A nanobody against a Sulfurimonas PAS domain S-box protein

Target sequence: MEHDNHFEFSANSSKDGIWSYDILKQEFNLSKEWKKRLGFAQDEKLGYFDYLGLIPDENRFDHHNAMHDVLENHSGELEYVHFTIQYPLITKSGEELEIEDIGNIFFNDDKKPVKIAGFHRDITNR

Starting nanobody: DVQLVESGGGLVQPGGSLRLSCAASGDIRRINETGWYRQAPGKQRELVATINYKGRTNYADSVKGRFTISRDNAKNTVYLQMNSLRPEDTAVYYCNAKVLIGPGLSEDYWGQGTLVTVSS

Here is the predicted structure of the unmutated complex.
């Protein structure tokens, strides 16, 4: 829970969208306020691919491939690795956003990734 | 799920040509990369060619200049044009797709294979 406290502490006072992905359970979690901003119902079960559906086709796999490269280049000595990725996103209502996605990928004792946690920051007006 | 169906294999003489097709269906928007692999009797399956979602291609050295991979997005079909075929190209050719299953995570999906025989 120590790693969750870092993101929880960092994101609780901002408009950022806290997200996580449990790799073993294949569970995607997105904060309720951010889910509403993107156009999903608050009680809607949201999968990772529902989120990816908001990223334009030409950029969808750039996001994925950047995450993959982080995973492939992990030395195996660290308990986590940091990532920062930027991509466009179109909300369900058609609003165009630029997202900065910042977080960590966490590894278990066998050096396998088990969790991803981070936040989405709207940087459209920067 | 993603489903891949290969076609176009057959018997051809050395120096001849064949075009293989790989038709994809199902959840195809999750496909990051499609490729062709081949396996000759008694050998390991080896990469032949790939094409990613942006159209970037990659080829094994043994087929460069002879084989061309291409994609028709309207038909959700990837092709392998094989020219100047040699007996050593004889193999079962498999279509592969790398399909997203999570952030930075992919899974391989395979077709059933199509036999190419290059013999006089």
């Amino acid at each position: 829970m120590e790693h969750d406290n870092h993101f929880e502490f960092s994101a609780n006072s901002s408009k950022d969208g806290i997200w996580s992905y449990d790799i073993l359970k294949q569970e995607f979690n997105l904060s309720k306020e951010w889910k509403k901003r993107l156009g999903f119902a608050q009680d809607e079960k949201l999968g990772y691919f529902d989120y990816l559906g908001l990223i334009p086709d030409e950029n969808r796999f750039d996001h994925h491939n950047a995450m993959h490269d982080v995973l492939e280049n992990h030395s195996g000595e660290l308990e986590y690795v940091h990532f920062t990725i930027q991509y466009p996103l179109i909300t369900k209502s058609g609003e165009e956003l630029e997202i900065e996605d910042i977080g960590n990928i966490f590894f278990n004792d066998d050096k396998k990734p088990v969790k991803i946690a981070g936040f989405h920051r709207d940087i459209t007006n920067r | 799920d993603v489903q891949l169906v290969e076609s176009g294999g057959g018997l051809v003489q050395p120096g001849g040509s064949l075009r293989l097709s790989c038709a994809a269906s199902g959840d195809i928007r999750r496909i990051n990369e499609t490729g062709w692999y081949r396996q000759a009797p008694g050998k390991q399956r080896e990469l032949v060619a790939t094409i990613n979602y942006k159209g970037r291609t990659n080829y094994a050295d043994s087929v460069k200049g002879r084989f061309t991979i291409s994609r028709d997005n309207a038909k959700n079909t990837v092709y392998l044009q094989m020219n100047s075929l040699r007996p050593e190209d004889t193999a079962v050719y498999y279509c592969n797709a790398k399909v997203l299953i999570g952030p930075g995570l992919s899974e391989d999906y395979w077709g059933q294979g199509t036999l190419v025989t290059v013999s006089s």

The site combined target helices, bearing Y48, F49, F61, D62, H64 and N65, with strand residues Y21 and I116 and loop residue I23. The binder's CDR1 and CDR2 loops met the helices, while CDR3 also reached the strands.

All structures and effects on binding were computed rather than measured. Each round mutated the template, meaning the best binder so far. Numbering is sequential along each chain, and residues belong to the binder unless assigned to the target.

1. R30K/K54R altered an arginine resting on target F49 and a lysine salt-bridged to target D62. The variant was predicted to bind about as well as the template, which was retained. Both interactions survived, probably because both charges did, and R54 added a hydrogen bond to the target E58 backbone.

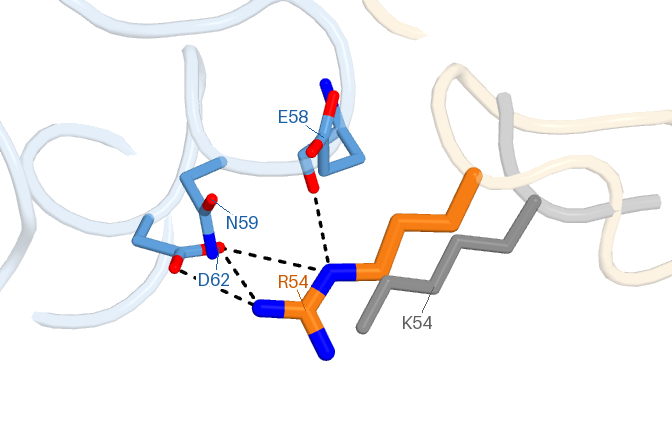
K54R beside target E58, N59 and D62, with the old side chain gray, the new orange and the target blue. Each close-up shows one of several predicted models, with close polar atoms joined by dashes; the text goes by what most predictions agree on, which may be fewer bonds.

2. G102R/G104T/L105N replaced glycines whose backbones hydrogen-bonded to target H64, and a leucine against target I23. In the model, this binder held about as well as the template, which stayed. R102 and N105 only grazed the target, but T104 met target L71 and I116, perhaps compensating.

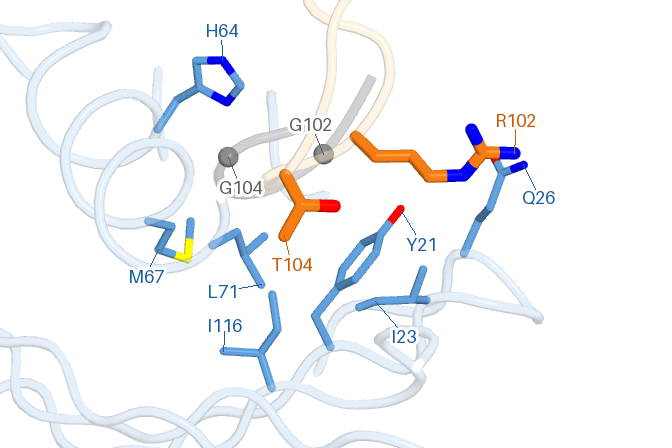
G104T and G102R among target Y21, H64, L71 and I116.

3. K54S/L100Q/G102R changed the partners of target D62 and H64, including a leucine nestled among target F49, F61 and H64. Predicted binding was far worse than the template's. No reliable pose emerged; losing a salt bridge while making a hydrophobic contact polar may have been responsible.

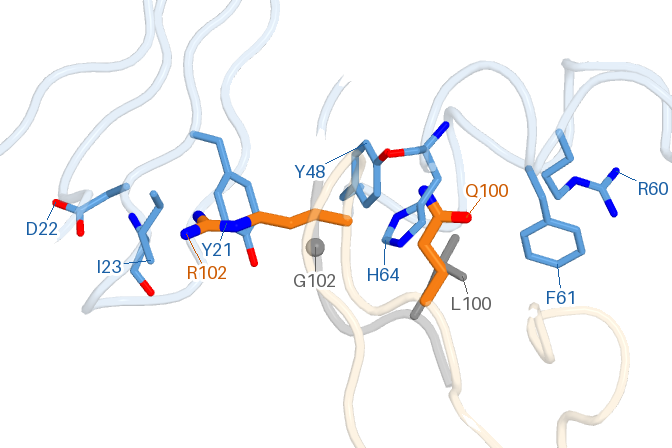
L100Q and G102R laid onto the earlier pose, near target Y21, F61 and H64.

4. R30I/G102M replaced the residues contacting target F49 and H64, respectively. Computed binding strength shrank. The variant could not be placed with confidence, so contacts offered no explanation.

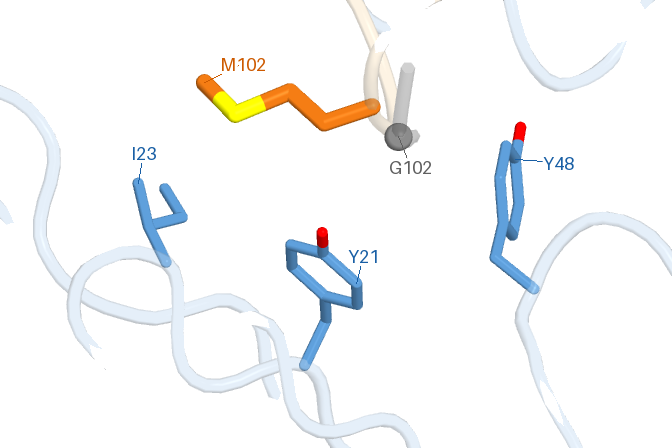
G102M near target Y21, I23 and Y48.

5. I31F/Y53W/G104P altered an isoleucine grazing target F61, a tyrosine lying on target F61 and hydrogen-bonded to target D62, and a glycine bonded to target H64. The predicted interaction was essentially unaffected, and the template stayed. W53 still covered target F61 and bonded to the target E58 backbone. P104 met target I23, M67 and L71, possibly offsetting lost CDR3 backbone bonds.

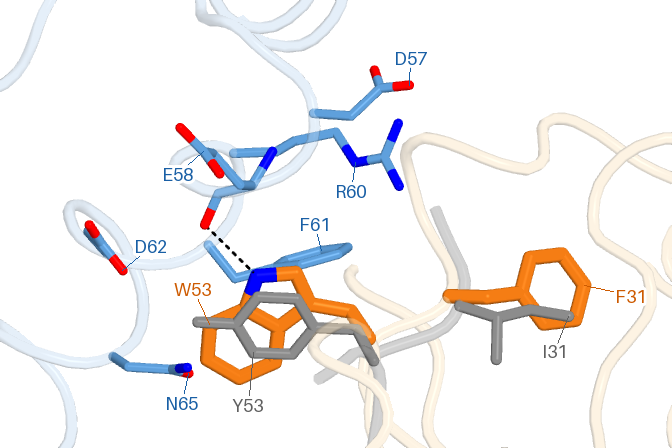
Y53W and I31F beside target E58, F61, D62 and N65.

6. I31M/G102F/P103E changed the same isoleucine, a glycine bonded to target H64, and a proline seated against target Y21, Y48 and I116. The variant was modelled as a comparable binder and was not adopted. The pose shifted: F102 took over the proline's hydrophobic patch and E103 paired with target R60, apparently balancing the loss of N32's contacts.

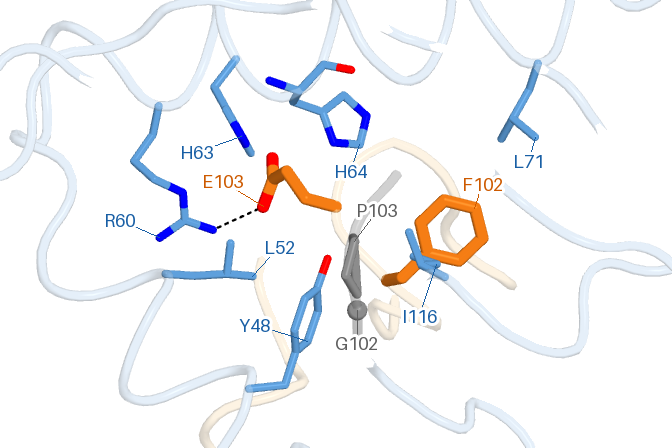
P103E and G102F among target Y48, R60, H64 and I116.

7. R29K/I31M/G102S altered an arginine near the like-charged target R60, along with the neighbours of target F61 and H64. This binder was expected to hold about as well as the template, which remained. S102 kept the backbone bond and added a hydrogen bond to target Y21, without evident net benefit.

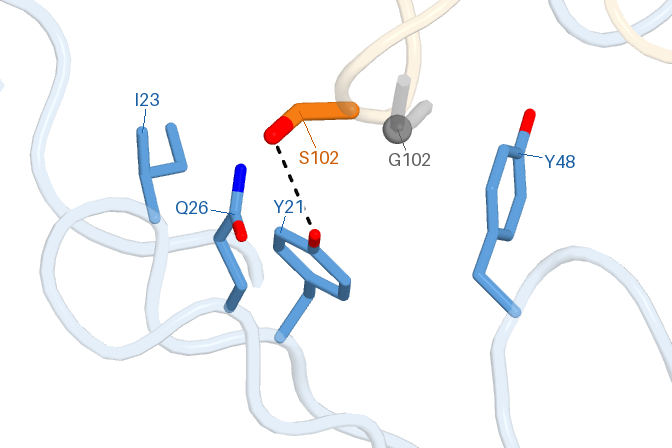
G102S beside target Y21, I23, Q26 and Y48.

8. I31F/G102L/G104A enlarged the residue grazing target F61 and both glycines bonded to target H64. Modelled binding was far worse, with no dependable pose. The loop may have been crowded, although each glycine had been replaced without penalty in other combinations.

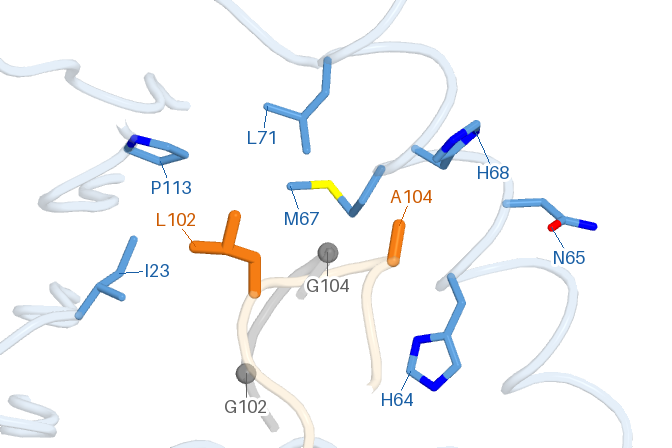
G102L and G104A near target I23, H64, M67 and L71.

9. G104D/L105G/S106I changed a glycine bonded to target H64, the leucine on target I23 and a serine skimming target H64. Predicted binding strength persisted, and the template was kept. D104 now lay against target I23 and I106 against target H64, perhaps making up for hydrogen bonds lost by N32 and G102.

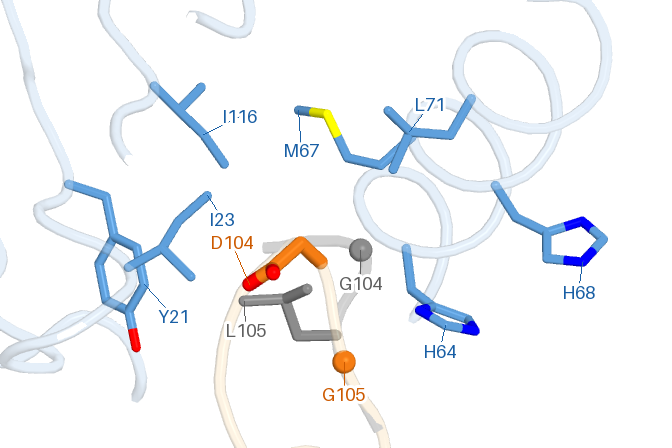
G104D and L105G near target I23, H64 and L71.

10. I101S/P103F/S106D replaced an isoleucine whose backbone bonded to target Y21, the proline on target Y21, Y48 and I116, and the serine near target H64. The predicted interaction was favoured, and this variant became the template. F103 additionally reached target W19, F28 and M67, while D106 hydrogen-bonded to target H64. Either aromatic packing or the carboxylate's pairing with histidine could have helped.

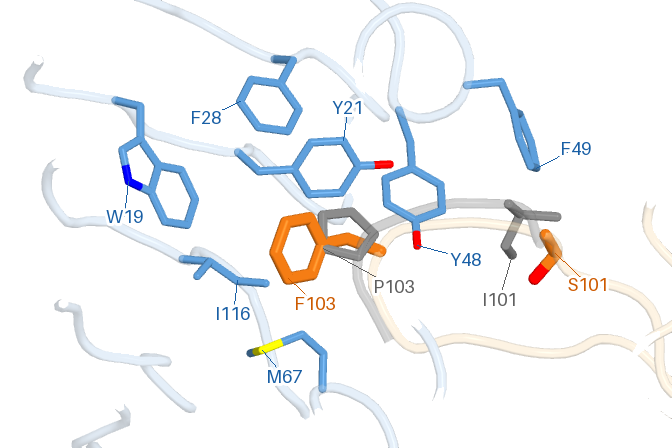
P103F and I101S among target W19, Y21, F28 and Y48.

11. R30M/N32Q altered the arginine on target F49 and an asparagine that touched target F61 and hydrogen-bonded to target N65. The variant was predicted to be much the weaker binder. Yet those contacts survived, and M30 also reached target L52 and R60. L105 lost its backbone bond to target H64, which hardly explained so large a drop.

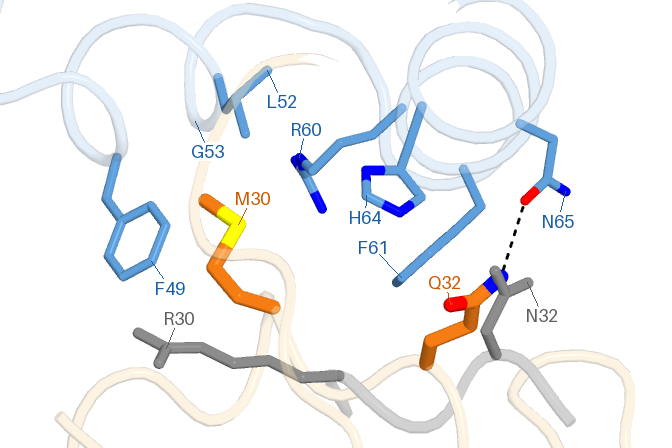
R30M and N32Q beside target F49, L52, F61 and N65.

12. N32G/K54R changed that asparagine and the lysine paired with target D62. In the model, this binder held far worse than the template and found no reliable pose. Since K54R had been tolerated in round 1, removing the N32 side chain was the likelier cause.

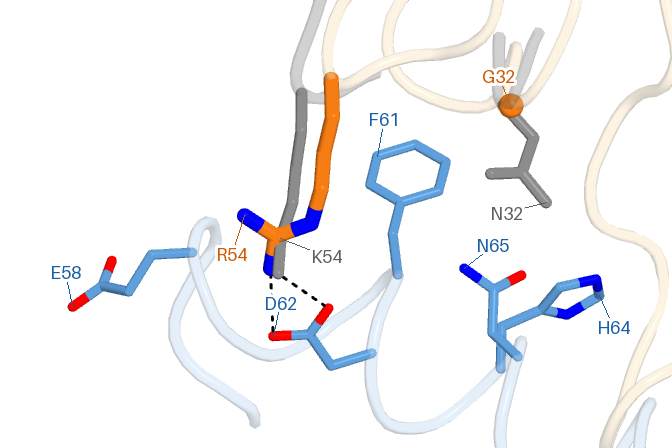
K54R and N32G near target F61, D62 and N65.

13. R29S/R30K/L100M replaced an arginine by then salt-bridged to target D57 but still near target R60, the arginine on target F49, and the leucine among target F49, F61 and H64. Computed binding improved, making this the template. K30 and M100 preserved their predecessors' contacts, and M100 added target L52. The longer, flexible methionine may have fitted better, though relief of charge repulsion was also plausible.

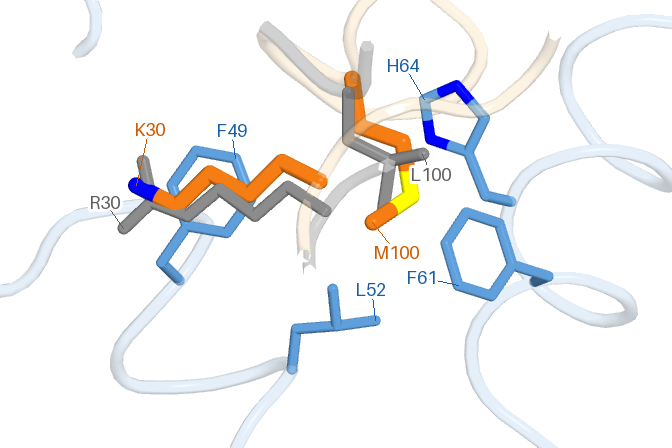
L100M and R30K beside target F49, L52, F61 and H64.

14. N32L/S101T/F103Q altered the partner of target N65, a serine in light contact, and the phenylalanine among target Y21, F28 and Y48. Predicted binding strength fell sharply, and no trustworthy pose remained. Leucine cannot reproduce asparagine's side-chain hydrogen bonding, and glutamine probably suited the aromatic patch poorly.

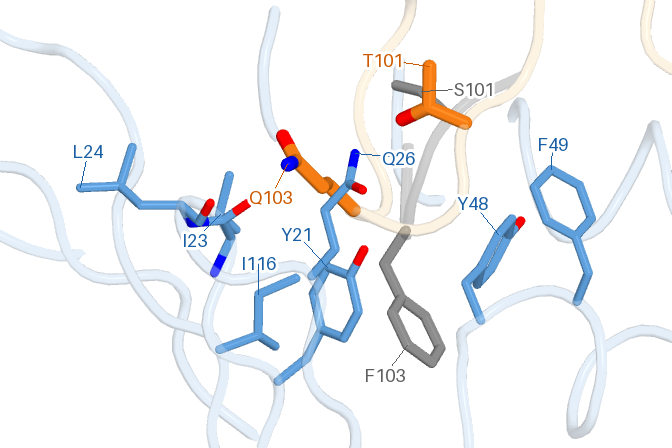
F103Q and S101T laid onto the earlier pose, near target Y21, Y48 and I116.

15. I31V/Y53D changed the isoleucine grazing target F61 and the tyrosine engaging target F61 and D62. The modelled interaction was strongly disfavoured. D53 made only glancing contact, and G102 and L105 lost backbone bonds to target H64. Exchanging a ring for a negative charge near target D57 and D62 was probably costly.

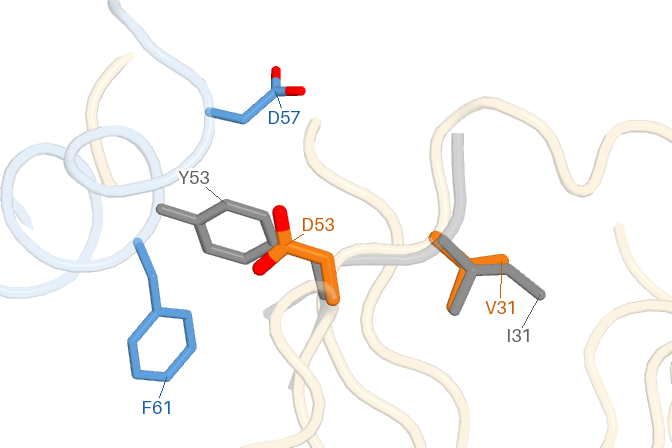
Y53D and I31V near target D57 and F61, with the old binder laid onto the new pose.

16. Y53T/L105K/D106E replaced that tyrosine, the leucine on target I23 and L71, and the aspartate bonded to target H64. The variant was predicted to be the weaker binder. E106 kept its bond, but T53 made none to target D62 and K105 gave up the hydrophobic packing; either loss could have mattered.

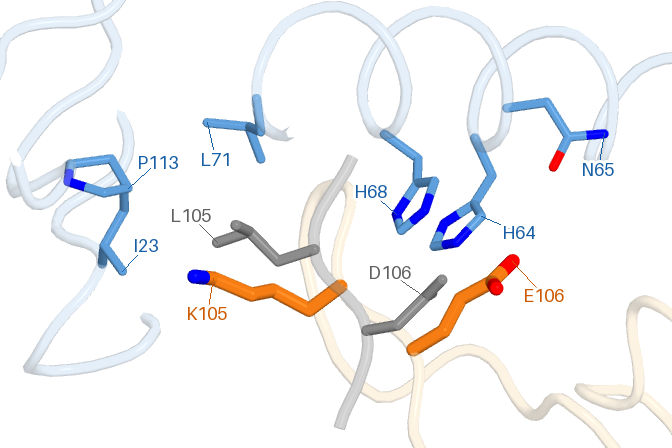
L105K and D106E near target I23, H64, H68 and L71.

17. K30F/Y53F altered the lysine on target F49 and the tyrosine bonded to target D62. This binder was expected to hold far worse than the template. F53 still lay on target F61 but lacked the hydrogen bond, suggesting that the hydroxyl mattered. However, F30 occupied target F49 and L52 while M100 lost touch with target F49, offering another explanation.

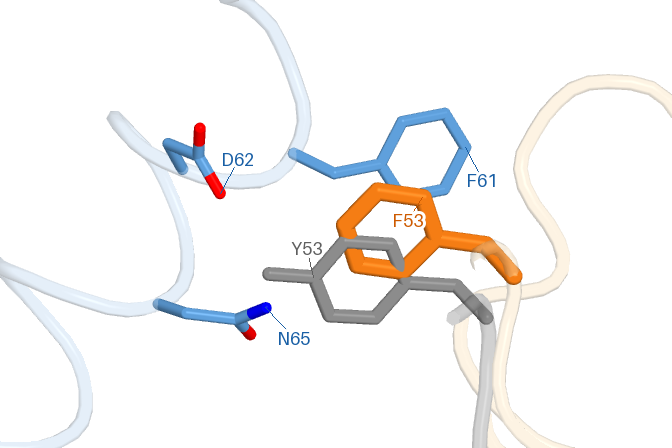
Y53F beside target F61, D62 and N65.

18. K54R/F103P changed the lysine paired with target D62 and the phenylalanine in the aromatic patch. Predicted binding improved, and the variant became the template. R54 kept the salt bridge, and P103 sat against target W19, Y21, Y48 and I116. The contacts did not explain the gain, though proline may have stiffened the loop.

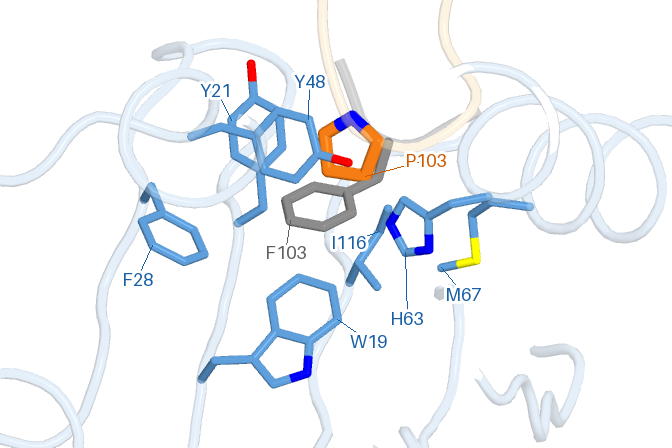
F103P among target W19, Y21, Y48 and I116.

The best design carried R29S/R30K/K54R/L100M/I101S/S106D and was predicted to bind far better than the start, with a confidently modelled interface.

Its sequence: DVQLVESGGGLVQPGGSLRLSCAASGDISKINETGWYRQAPGKQRELVATINYRGRTNYADSVKGRFTISRDNAKNTVYLQMNSLRPEDTAVYYCNAKVMSGPGLDEDYWGQGTLVTVSS

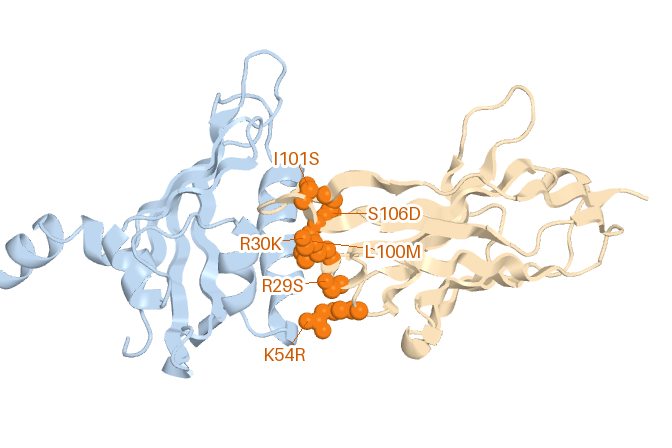
The final complex, with the target pale blue, the binder pale orange and side chains differing from the start as orange spheres.

The predictions favoured hydrophobic packing bordered by specific polar contacts, although no mutation was tested alone. The packing came from methionine at 100 against target F49, L52, F61 and H64, proline at 103 in the aromatic patch (where phenylalanine also served), and leucine at 105 on target I23 and L71. Lysine or arginine at 30 covered target F49.

At the border, they favoured asparagine at 32 for target N65, an aromatic hydrogen-bond donor at 53 over target F61, a positive charge at 54 for target D62, and aspartate at 106 for target H64. Glycines at 102 and 104 offered backbone bonds to that histidine but were sometimes replaceable. The changes to avoid, all seen in variants with weaker predicted binding, were replacing N32, removing the ring or donor at 53, placing a hydrophobic residue at 30, and introducing glutamine at 100 or 103.